Engineer: The target is an F5/8 type C domain-containing protein from Entelegynae: MIDLSSPLSGAQVVMASSNDAKFPPQNILDGKSDTFWTTTGLYPQTFVLTLSEAADVKTITIQSYNIKDLRIEKSTKENPVEFEDVIETGLESTEGTPQQKSFSPPLCEAKYLKFIIKSGYDHFCAVYKVVVNGISL

The starting design is an 88-residue minibinder: QVDNYIKEGNTRKVVRPQPLPDGRKAVIKAKYHFDPNLPDDPLRPAEYAELTVTFVDKDGNEVEYDYTIEKGELSSDVALEVIEEELQ

This is the structural model for those sequences.
Amino acid sequence: MIDLSSPLSGAQVVMASSNDAKFPPQNILDGKSDTFWTTTGLYPQTFVLTLSEAADVKTITIQSYNIKDLRIEKSTKENPVEFEDVIETGLESTEGTPQQKSFSPPLCEAKYLKFIIKSGYDHFCAVYKVVVNGISL
Amino acid sequence: QVDNYIKEGNTRKVVRPQPLPDGRKAVIKAKYHFDPNLPDDPLRPAEYAELTVTFVDKDGNEVEYDYTIEKGELSSDVALEVIEEELQ
């Protein structure tokens, strides 16, 4: 089981629909639970991760704030295109405290993961951290 | 396409034009109001929102709907519901 979300091993955020300089999308992968990316507009809001290597993804964990409906898609292509469904789920309102949720998708081969925040509990949401673990192909 | 909130005093506002499948467009305007007595916390909740959805047809005719969204109802899906009802 390897950490596919480590920037030291080449993981990065390659696209985000919001980019506030104080709370940039790179905070999603910096390994710190006290930094975050924040949305700056209407839903839906999206970010795309490049994993450190193409792998069989076993666990995805997200620490967030105000996310309501979340969809995750994947791609195995050289570029972040041709995404396929992985999970669509709801997160509970935590009334001013961070959310944490883990997903264990069966047989999820990916190089890229797209996170689509379809709705939230307030005008914005935030993502503190995403951790992706899996097995090399 | 990235929306960006514009901060004006104790409000934040955004405008999103959205093409519709019937050839019209919807212009969504949201204005979120904040309690002026609370500190400028990056995670602070909005107190209420004003939402305007304006439908513009091919000839430029406009129909406008205005909503006030209270603190417990600040879900982002109100504009989508308004659009879905208009298209029925």
């Amino acid at each position: 089981m390897i950490d596919l979300s480590s920037p030291l091993s080449g993981a990065q955020v390659v696209m985000a629909s919001s980019n506030d300089a104080k709370f940039p999308p790179q905070n999603i992968l910096d390994g710190k639970s006290d930094t975050f990316w924040t949305t700056t507009g209407l839903y839906p809001q999206t970010f795309v991760l490049t994993l450190s290597e193409a792998a069989d993804v076993k666990t995805i964990t997200i620490q967030s704030y105000n996310i309501k409906d979340l969809r995750i898609e994947k791609s195995t292509k050289e570029n972040p295109v041709e995404f396929e469904d992985v999970i669509e789920t709801g997160l509970e309102s935590t009334e001013g405290t961070p959310q944490q949720k883990s997903f264990s998708p069966p047989l999820c081969e990916a190089k890229y993961l797209k996170f689509i925040i379809k709705s939230g509990y307030d005008h914005f949401c935030a993502v503190y951290k995403v951790v992706v673990n899996g097995i090399s192909l | 396409q990235v929306d960006n909130y514009i901060k004006e005093g104790n409000t934040r506002k955004v405008v999103r034009p959205q093409p519709l499948p019937d050839g019209r467009k919807a212009v969504i305007k949201a204005k979120y109001h904040f309690d002026p007595n609370l500190p400028d916390d990056p995670l602070r909740p909005a107190e209420y929102a004003e939402l305007t959805v304006t439908f513009v047809d091919k000839d430029g005719n406009e129909v406008e709907y205005d909503y006030t969204i209270e603190k417990g109802e600040l879900s982002s899906d109100v504009a989508l519901e308004v659009i879905e009802e208009e298209l029925q």

How does it sit?

Analyst: All structures and outcomes here are computed, not measured. Binder Asp3, Asn4 and Tyr5 meet the target loop from Thr40 to Leu42, while binder Val14, Arg16 and Ile28 gather around that leucine. Binder Tyr32 and Phe34 rest against target His123, and binder Pro42 and Leu43 reach an aromatic patch of target Phe23, Phe36, Tyr65 and Phe124. This is our template until a better design replaces it.

Engineer: Take binder alanine 46 to lysine and serine 76 to leucine. Ala46's backbone hydrogen-bonds to target Asp122, and Ser76 lies against target Tyr43. Is this design predicted to bind more strongly?

Analyst: No, it appears to bind far more weakly. No reliable pose emerges. Larger side chains may crowd the interface, but neither swap can be blamed alone.

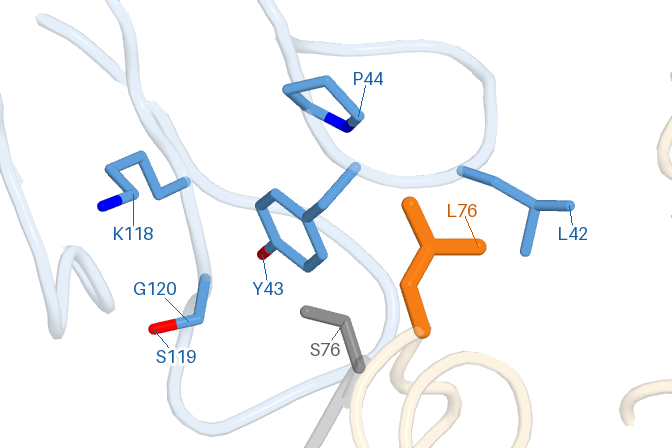
Serine 76 to leucine, overlaid on the earlier pose near target Tyr43, with the old side chain gray, the new orange and target residues blue. Here and below, any dashes link polar atoms that lie close in one sampled model; only those that persist from model to model count as bonds in the text.

Engineer: How would valine 15 to glutamate and glutamate 64 to glutamine change engagement? Neither binder residue touches the target consistently.

Analyst: They greatly strengthen predicted engagement, and both enter the template. Neither new residue makes steady contact, but binder Val2 now meets target Ser18 and Asn19, and binder Asp3 pairs backbones with target Ser17. The effect seems indirect, and the contacts don't reveal its cause.

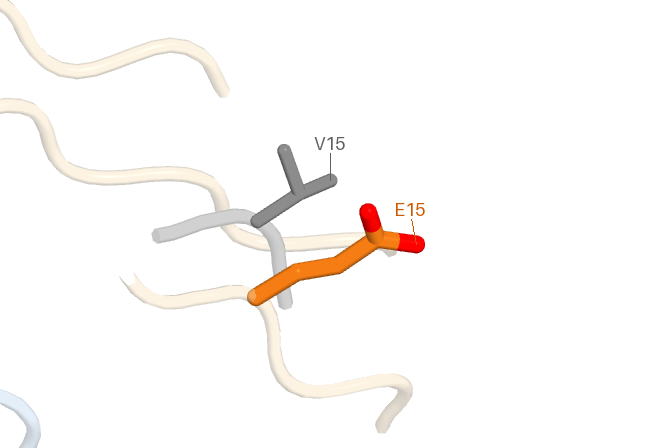
Valine 15 to glutamate, with no target residue close enough to draw.

Engineer: Binder Asp3 now hydrogen-bonds to target Ser17, Asn19, Thr40 and Gln45, while Arg44 grazes target Phe124. Is aspartate 3 to histidine with arginine 44 to leucine better, worse or the same as the template?

Analyst: Far worse, by prediction. His3 keeps the backbone bond to target Ser17 but loses the others, and Leu44 only brushes target His123 and Phe124. A small carboxylate may suit the target's threonine hydroxyl and glutamine amide better than a ring does.

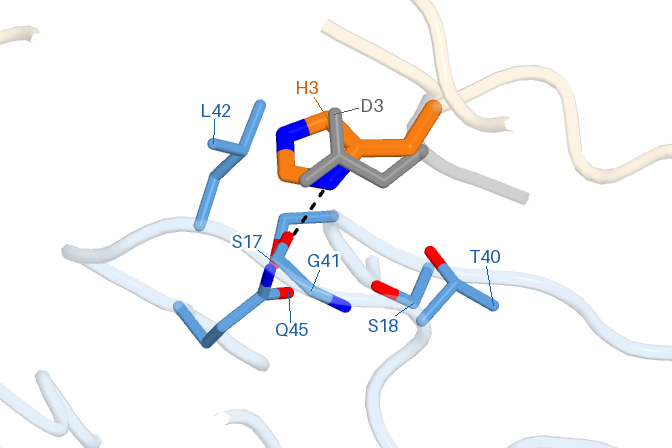
Aspartate 3 to histidine, near target Ser17, Thr40 and Gln45.

Engineer: Binder Arg16 lies on target Leu42 and hydrogen-bonds to the backbone from there to Pro44, and Tyr32 touches target His123. Is arginine 16 to tyrosine with tyrosine 32 to phenylalanine predicted to bind more strongly?

Analyst: No, far more weakly, with no dependable pose. Tyrosine probably cannot replace arginine's reach to several backbone carbonyls, though the hydroxyl lost at position 32 could also matter.

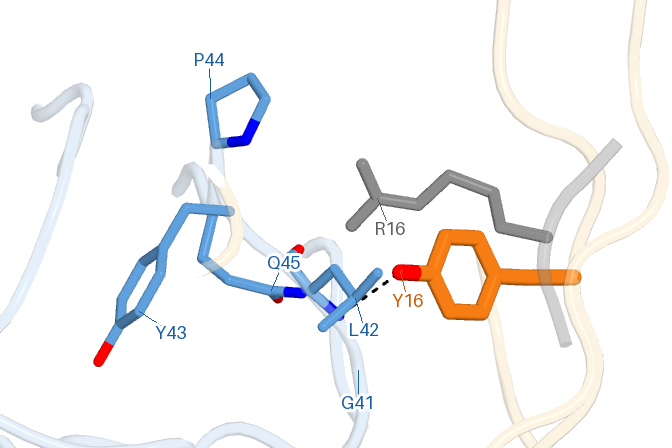
Arginine 16 to tyrosine, near target Leu42, Tyr43 and Pro44.

Engineer: How would serine 75 to glutamine and aspartate 77 to serine affect engagement? In the binder's helix, Ser75 touches target Tyr121, and Asp77 has no steady partner.

Analyst: They sharply weaken predicted engagement and leave the binder's placement uncertain. Glutamine may be too long here, or losing aspartate may unsettle the helix.

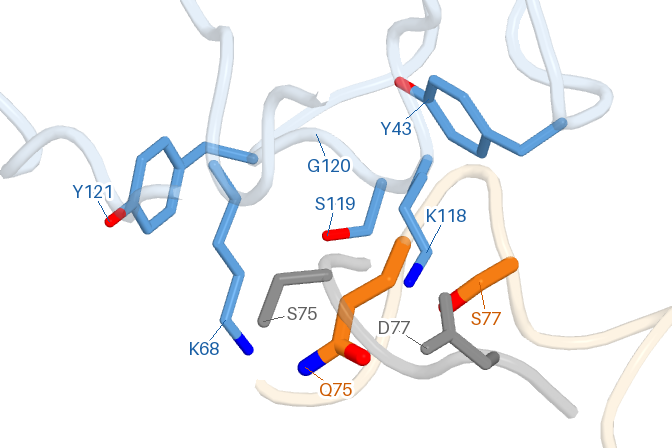
Serine 75 to glutamine and aspartate 77 to serine, overlaid on the earlier pose near target Tyr43 and Tyr121.

Engineer: Binder Lys25 makes no steady contact, and Leu74 skims target Asp122. How does lysine 25 to isoleucine with leucine 74 to asparagine compare with the template?

Analyst: It is predicted to be better, so both swaps carry forward. Ile25 has no steady partner either, while Asn74 lightly touches target Tyr43, Gly120, Asp122 and His123. The pose shifts: binder Tyr5 meets target Asp20, binder Lys7 forms a salt bridge with it, and binder Arg12 reaches target Phe124. A polar residue at 74 may favor this seating, though its effect isn't isolated.

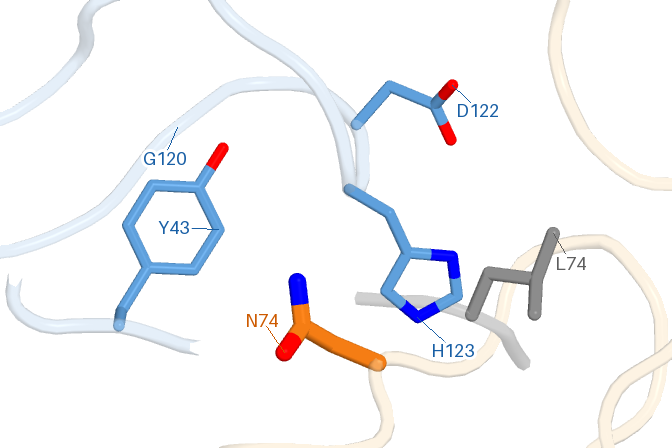
Leucine 74 to asparagine, with the old binder overlaid on the new pose near target Tyr43, Gly120, Asp122 and His123.

Engineer: Binder Ile28 rests on target Leu42, and Arg44 brushes target Asp122 and Phe124. Is isoleucine 28 to arginine with arginine 44 to methionine expected to bind more strongly?

Analyst: No, it is expected to bind far more weakly. Arg28 trades the leucine contact for a hydrogen bond to target Tyr43's backbone, which binder Arg16 loses. Met44 just grazes target Phe124. The two arginines may compete where a nonpolar contact served better.

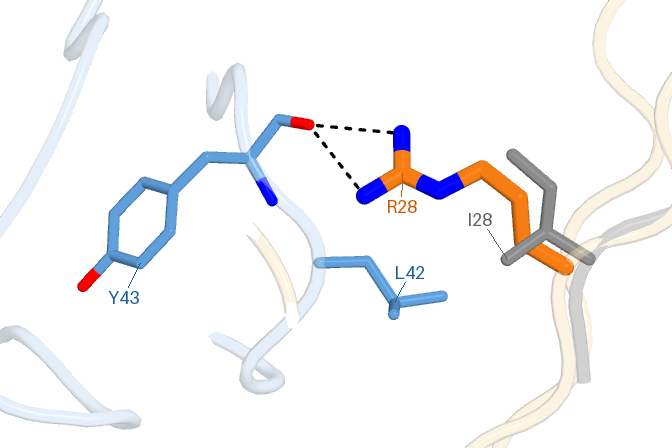
Isoleucine 28 to arginine, near target Leu42 and Tyr43.

Engineer: What would tyrosine 5 to phenylalanine and alanine 30 to leucine do to engagement? Binder Tyr5 lies against target Asp20 and Thr40, and Ala30 hardly reaches target Leu42.

Analyst: They weaken it greatly in the prediction. Phe5 pairs backbones with target Asn19 and touches target Thr39, Thr40 and Phe124, and binder Lys7 loses its salt bridge. Leu30 meets target Leu42 while binder Ile28 loses it. Either the missing hydroxyl or crowding could be responsible.

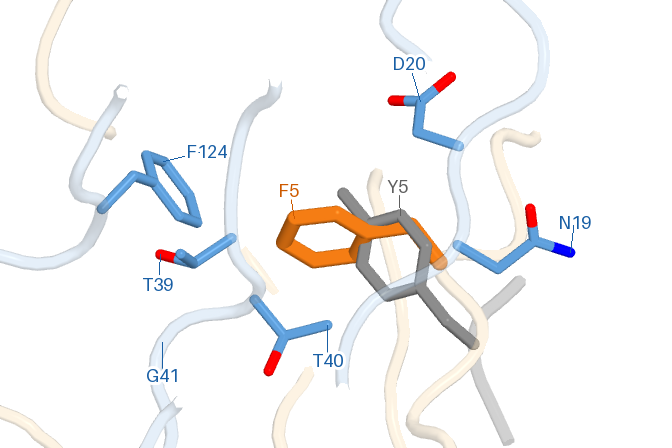
Tyrosine 5 to phenylalanine, near target Asn19, Asp20 and Thr40.

Engineer: Binder Arg16 and Ile28 both touch target Leu42, and the arginine bonds to the backbone of target Tyr43 and Pro44. Is arginine 16 to methionine with isoleucine 28 to asparagine better, worse or the same?

Analyst: Worse, as modelled. Both new residues still touch the leucine, and Met16 adds target Gly41, but the backbone bonds are gone. Covering this loop apparently cannot substitute for hydrogen-bonding to it.

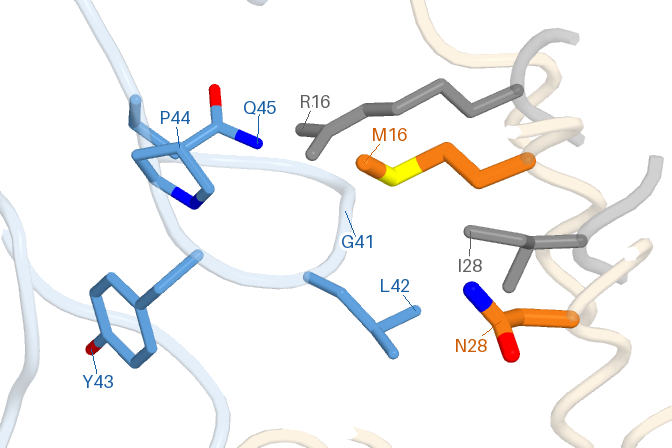
Arginine 16 to methionine and isoleucine 28 to asparagine, near target Gly41, Leu42 and Tyr43.

Engineer: Binder Val2 skims target Ala16 and Ser17, and Tyr5 sits on target Asp20 and Thr40. Is valine 2 to tryptophan with tyrosine 5 to lysine predicted to bind more strongly?

Analyst: No, it appears far weaker. Trp2 rests on target Ser17, and Lys5 keeps target Thr40 while forming a salt bridge with target Asp20. However, binder Asp3 loses its bonds to target Ser17 and Thr40, which may outweigh those gains.

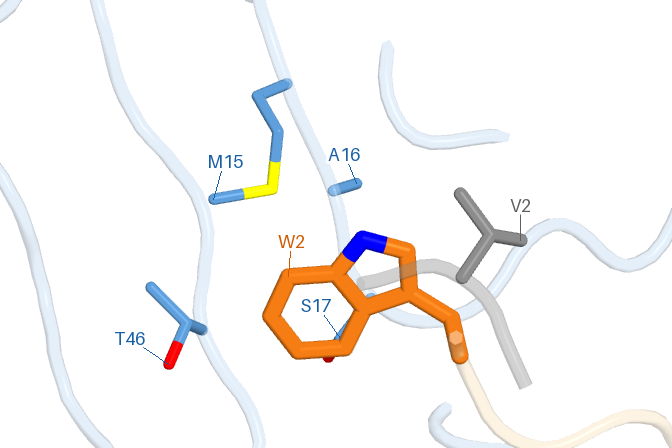
Valine 2 to tryptophan, near target Ala16 and Ser17.

Engineer: How would valine 14 to isoleucine and asparagine 37 to aspartate change engagement? Binder Val14 touches target Thr40 and Leu42, while Asn37, in a loop, has no steady contact.

Analyst: They weaken predicted engagement. Ile14 keeps the same partners and Asp37 gains none, but binder Tyr32 loses a hydrogen bond to target Gly41's backbone. The extra carbon may disturb a close fit, though the new charge could contribute.

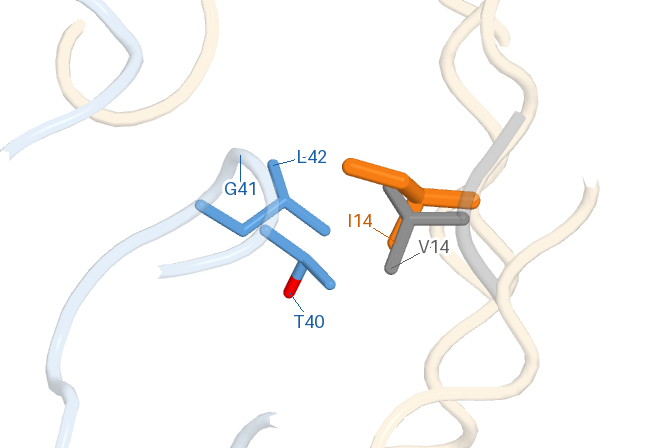
Valine 14 to isoleucine, near target Thr40, Gly41 and Leu42.

Engineer: Binder Asp3 bonds to target Ser17, Thr40 and Gln45, and Ile28 covers target Leu42. Is aspartate 3 to lysine with isoleucine 28 to tryptophan better, worse or the same?

Analyst: It is predicted to be far worse, with no trustworthy pose. Lysine cannot accept hydrogen bonds with its side chain as aspartate does, and tryptophan may be too bulky beside the leucine.

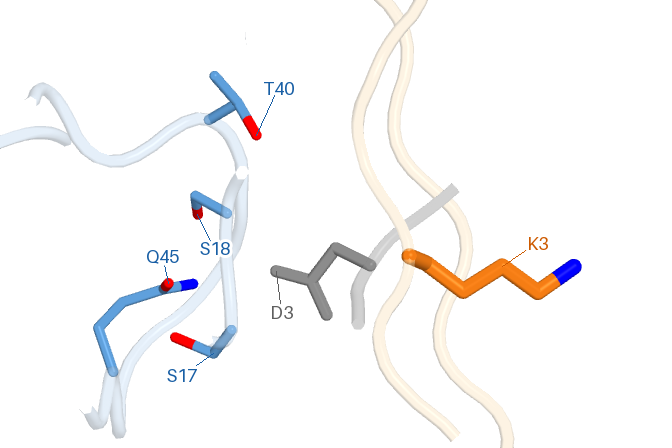
Aspartate 3 to lysine, near target Ser17, Thr40 and Gln45.

Engineer: Binder Tyr48 has no steady partner, and Asn74 lightly touches target Tyr43 and the region around target Asp122. Is tyrosine 48 to tryptophan with asparagine 74 to isoleucine predicted to bind more strongly?

Analyst: No, far more weakly. Trp48 finds no steady partner, Ile74 settles against target Asp122, and the pose shifts, returning binder Asp3 and Asn4 to their starting contacts. Like leucine, isoleucine at 74 may favor that earlier seating.

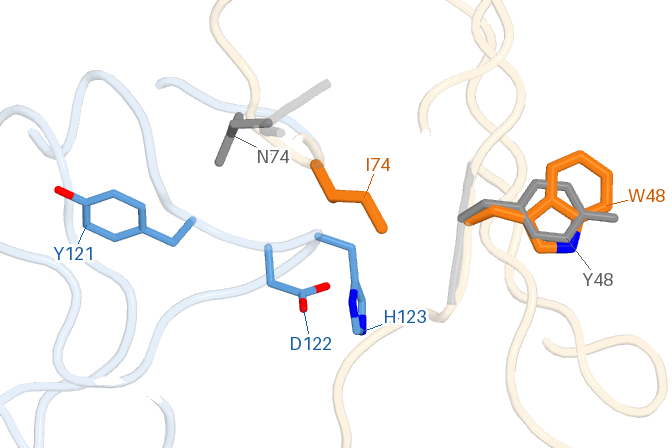
Asparagine 74 to isoleucine and tyrosine 48 to tryptophan, with the old binder overlaid on the new pose near target Tyr121, Asp122 and His123.

Engineer: How would tyrosine 32 to glutamine and asparagine 74 to threonine alter engagement? Binder Tyr32 bonds to target Gly41 and lies against target His123 and Phe124, while Asn74 has those same light contacts.

Analyst: They weaken modelled engagement. Gln32 still touches both rings but loses the glycine, and Thr74 leans on target Asp122. Binder Leu43 also leaves target Phe124 and Cys125. Tyrosine probably bridges the two target loops better, although the swap at 74 may share the blame.

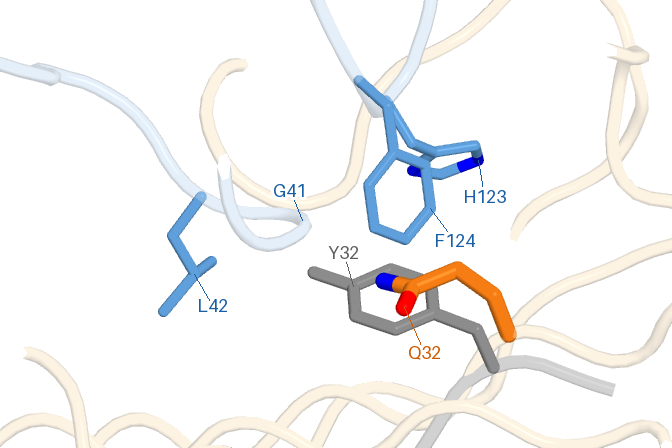
Tyrosine 32 to glutamine, near target Gly41, His123 and Phe124.

Engineer: Binder Tyr5 touches target Asp20 and Thr40, and Pro42 sits against target Phe23 and Phe36. How does tyrosine 5 to leucine with proline 42 to isoleucine compare with the template?

Analyst: The prediction is far worse. Leu5 keeps both partners, but Ile42 only grazes the phenylalanines, and binder Leu43 loses target Phe124 and Cys125. Proline's rigid ring may hold this binder loop against the aromatic patch.

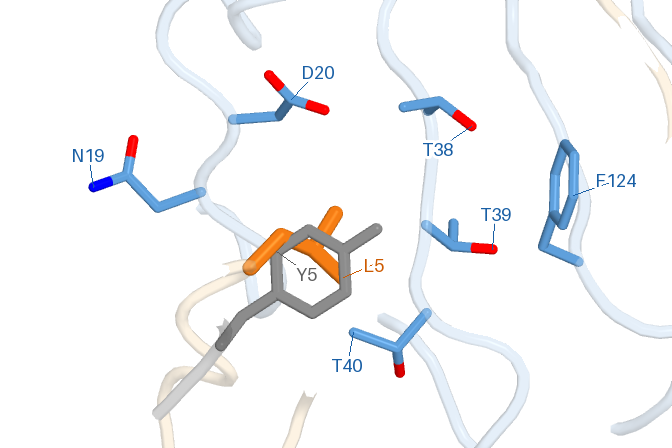
Tyrosine 5 to leucine, near target Asp20 and Thr40.

Engineer: Binder Pro42 rests on those phenylalanines, and Ala46 now has no steady contact. Is proline 42 to aspartate with alanine 46 to leucine predicted to bind more strongly?

Analyst: No, it appears far weaker. Asp42 keeps target Phe23 but loses target Phe36, while Leu46 reaches target His123. A carboxylate likely suits the aromatic surface poorly, and the loop again loses proline's stiffness. Bulk at 46 may also hurt.

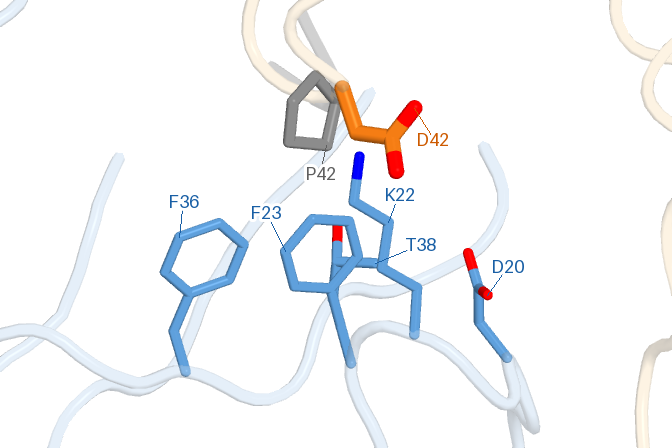
Proline 42 to aspartate, near target Phe23 and Phe36.

Engineer: Which design is best overall?

Analyst: The one carrying valine 15 to glutamate, glutamate 64 to glutamine, lysine 25 to isoleucine and leucine 74 to asparagine. It is predicted to be far better than the start, with a confidently modelled interface: QVDNYIKEGNTRKVERPQPLPDGRIAVIKAKYHFDPNLPDDPLRPAEYAELTVTFVDKDGNEVQYDYTIEKGENSSDVALEVIEEELQ

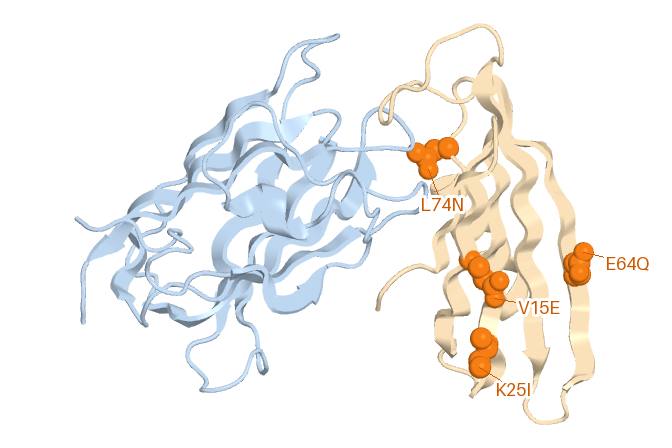
The final complex, with the target pale blue, the binder pale orange and side chains that differ from the start as orange spheres.

Engineer: What does this target want from a binder?

Analyst: The predictions favor surrounding the target loop from Thr40 to Pro44 with both hydrogen bonds and nonpolar contact. On the binder, that means aspartate at 3 for target Thr40 and Gln45, arginine at 16 and tyrosine at 32 for the loop's backbone, and modest nonpolar side chains at 14 and 28 for target Leu42. They also favor binder Pro42 and Leu43 on the aromatic patch, binder Tyr5 and Lys7 beside target Asp20, and asparagine at binder position 74 followed by small polar serines near target Tyr43 and His123.

Because the swaps come in pairs, these single-position preferences are inferences. Still, the predictions argue against removing those hydrogen bonds, adding bulk at close contacts, putting charge against the nonpolar surfaces or replacing binder Pro42. The predicted gains come from swaps at or beyond the interface's edge that leave its central side chains intact.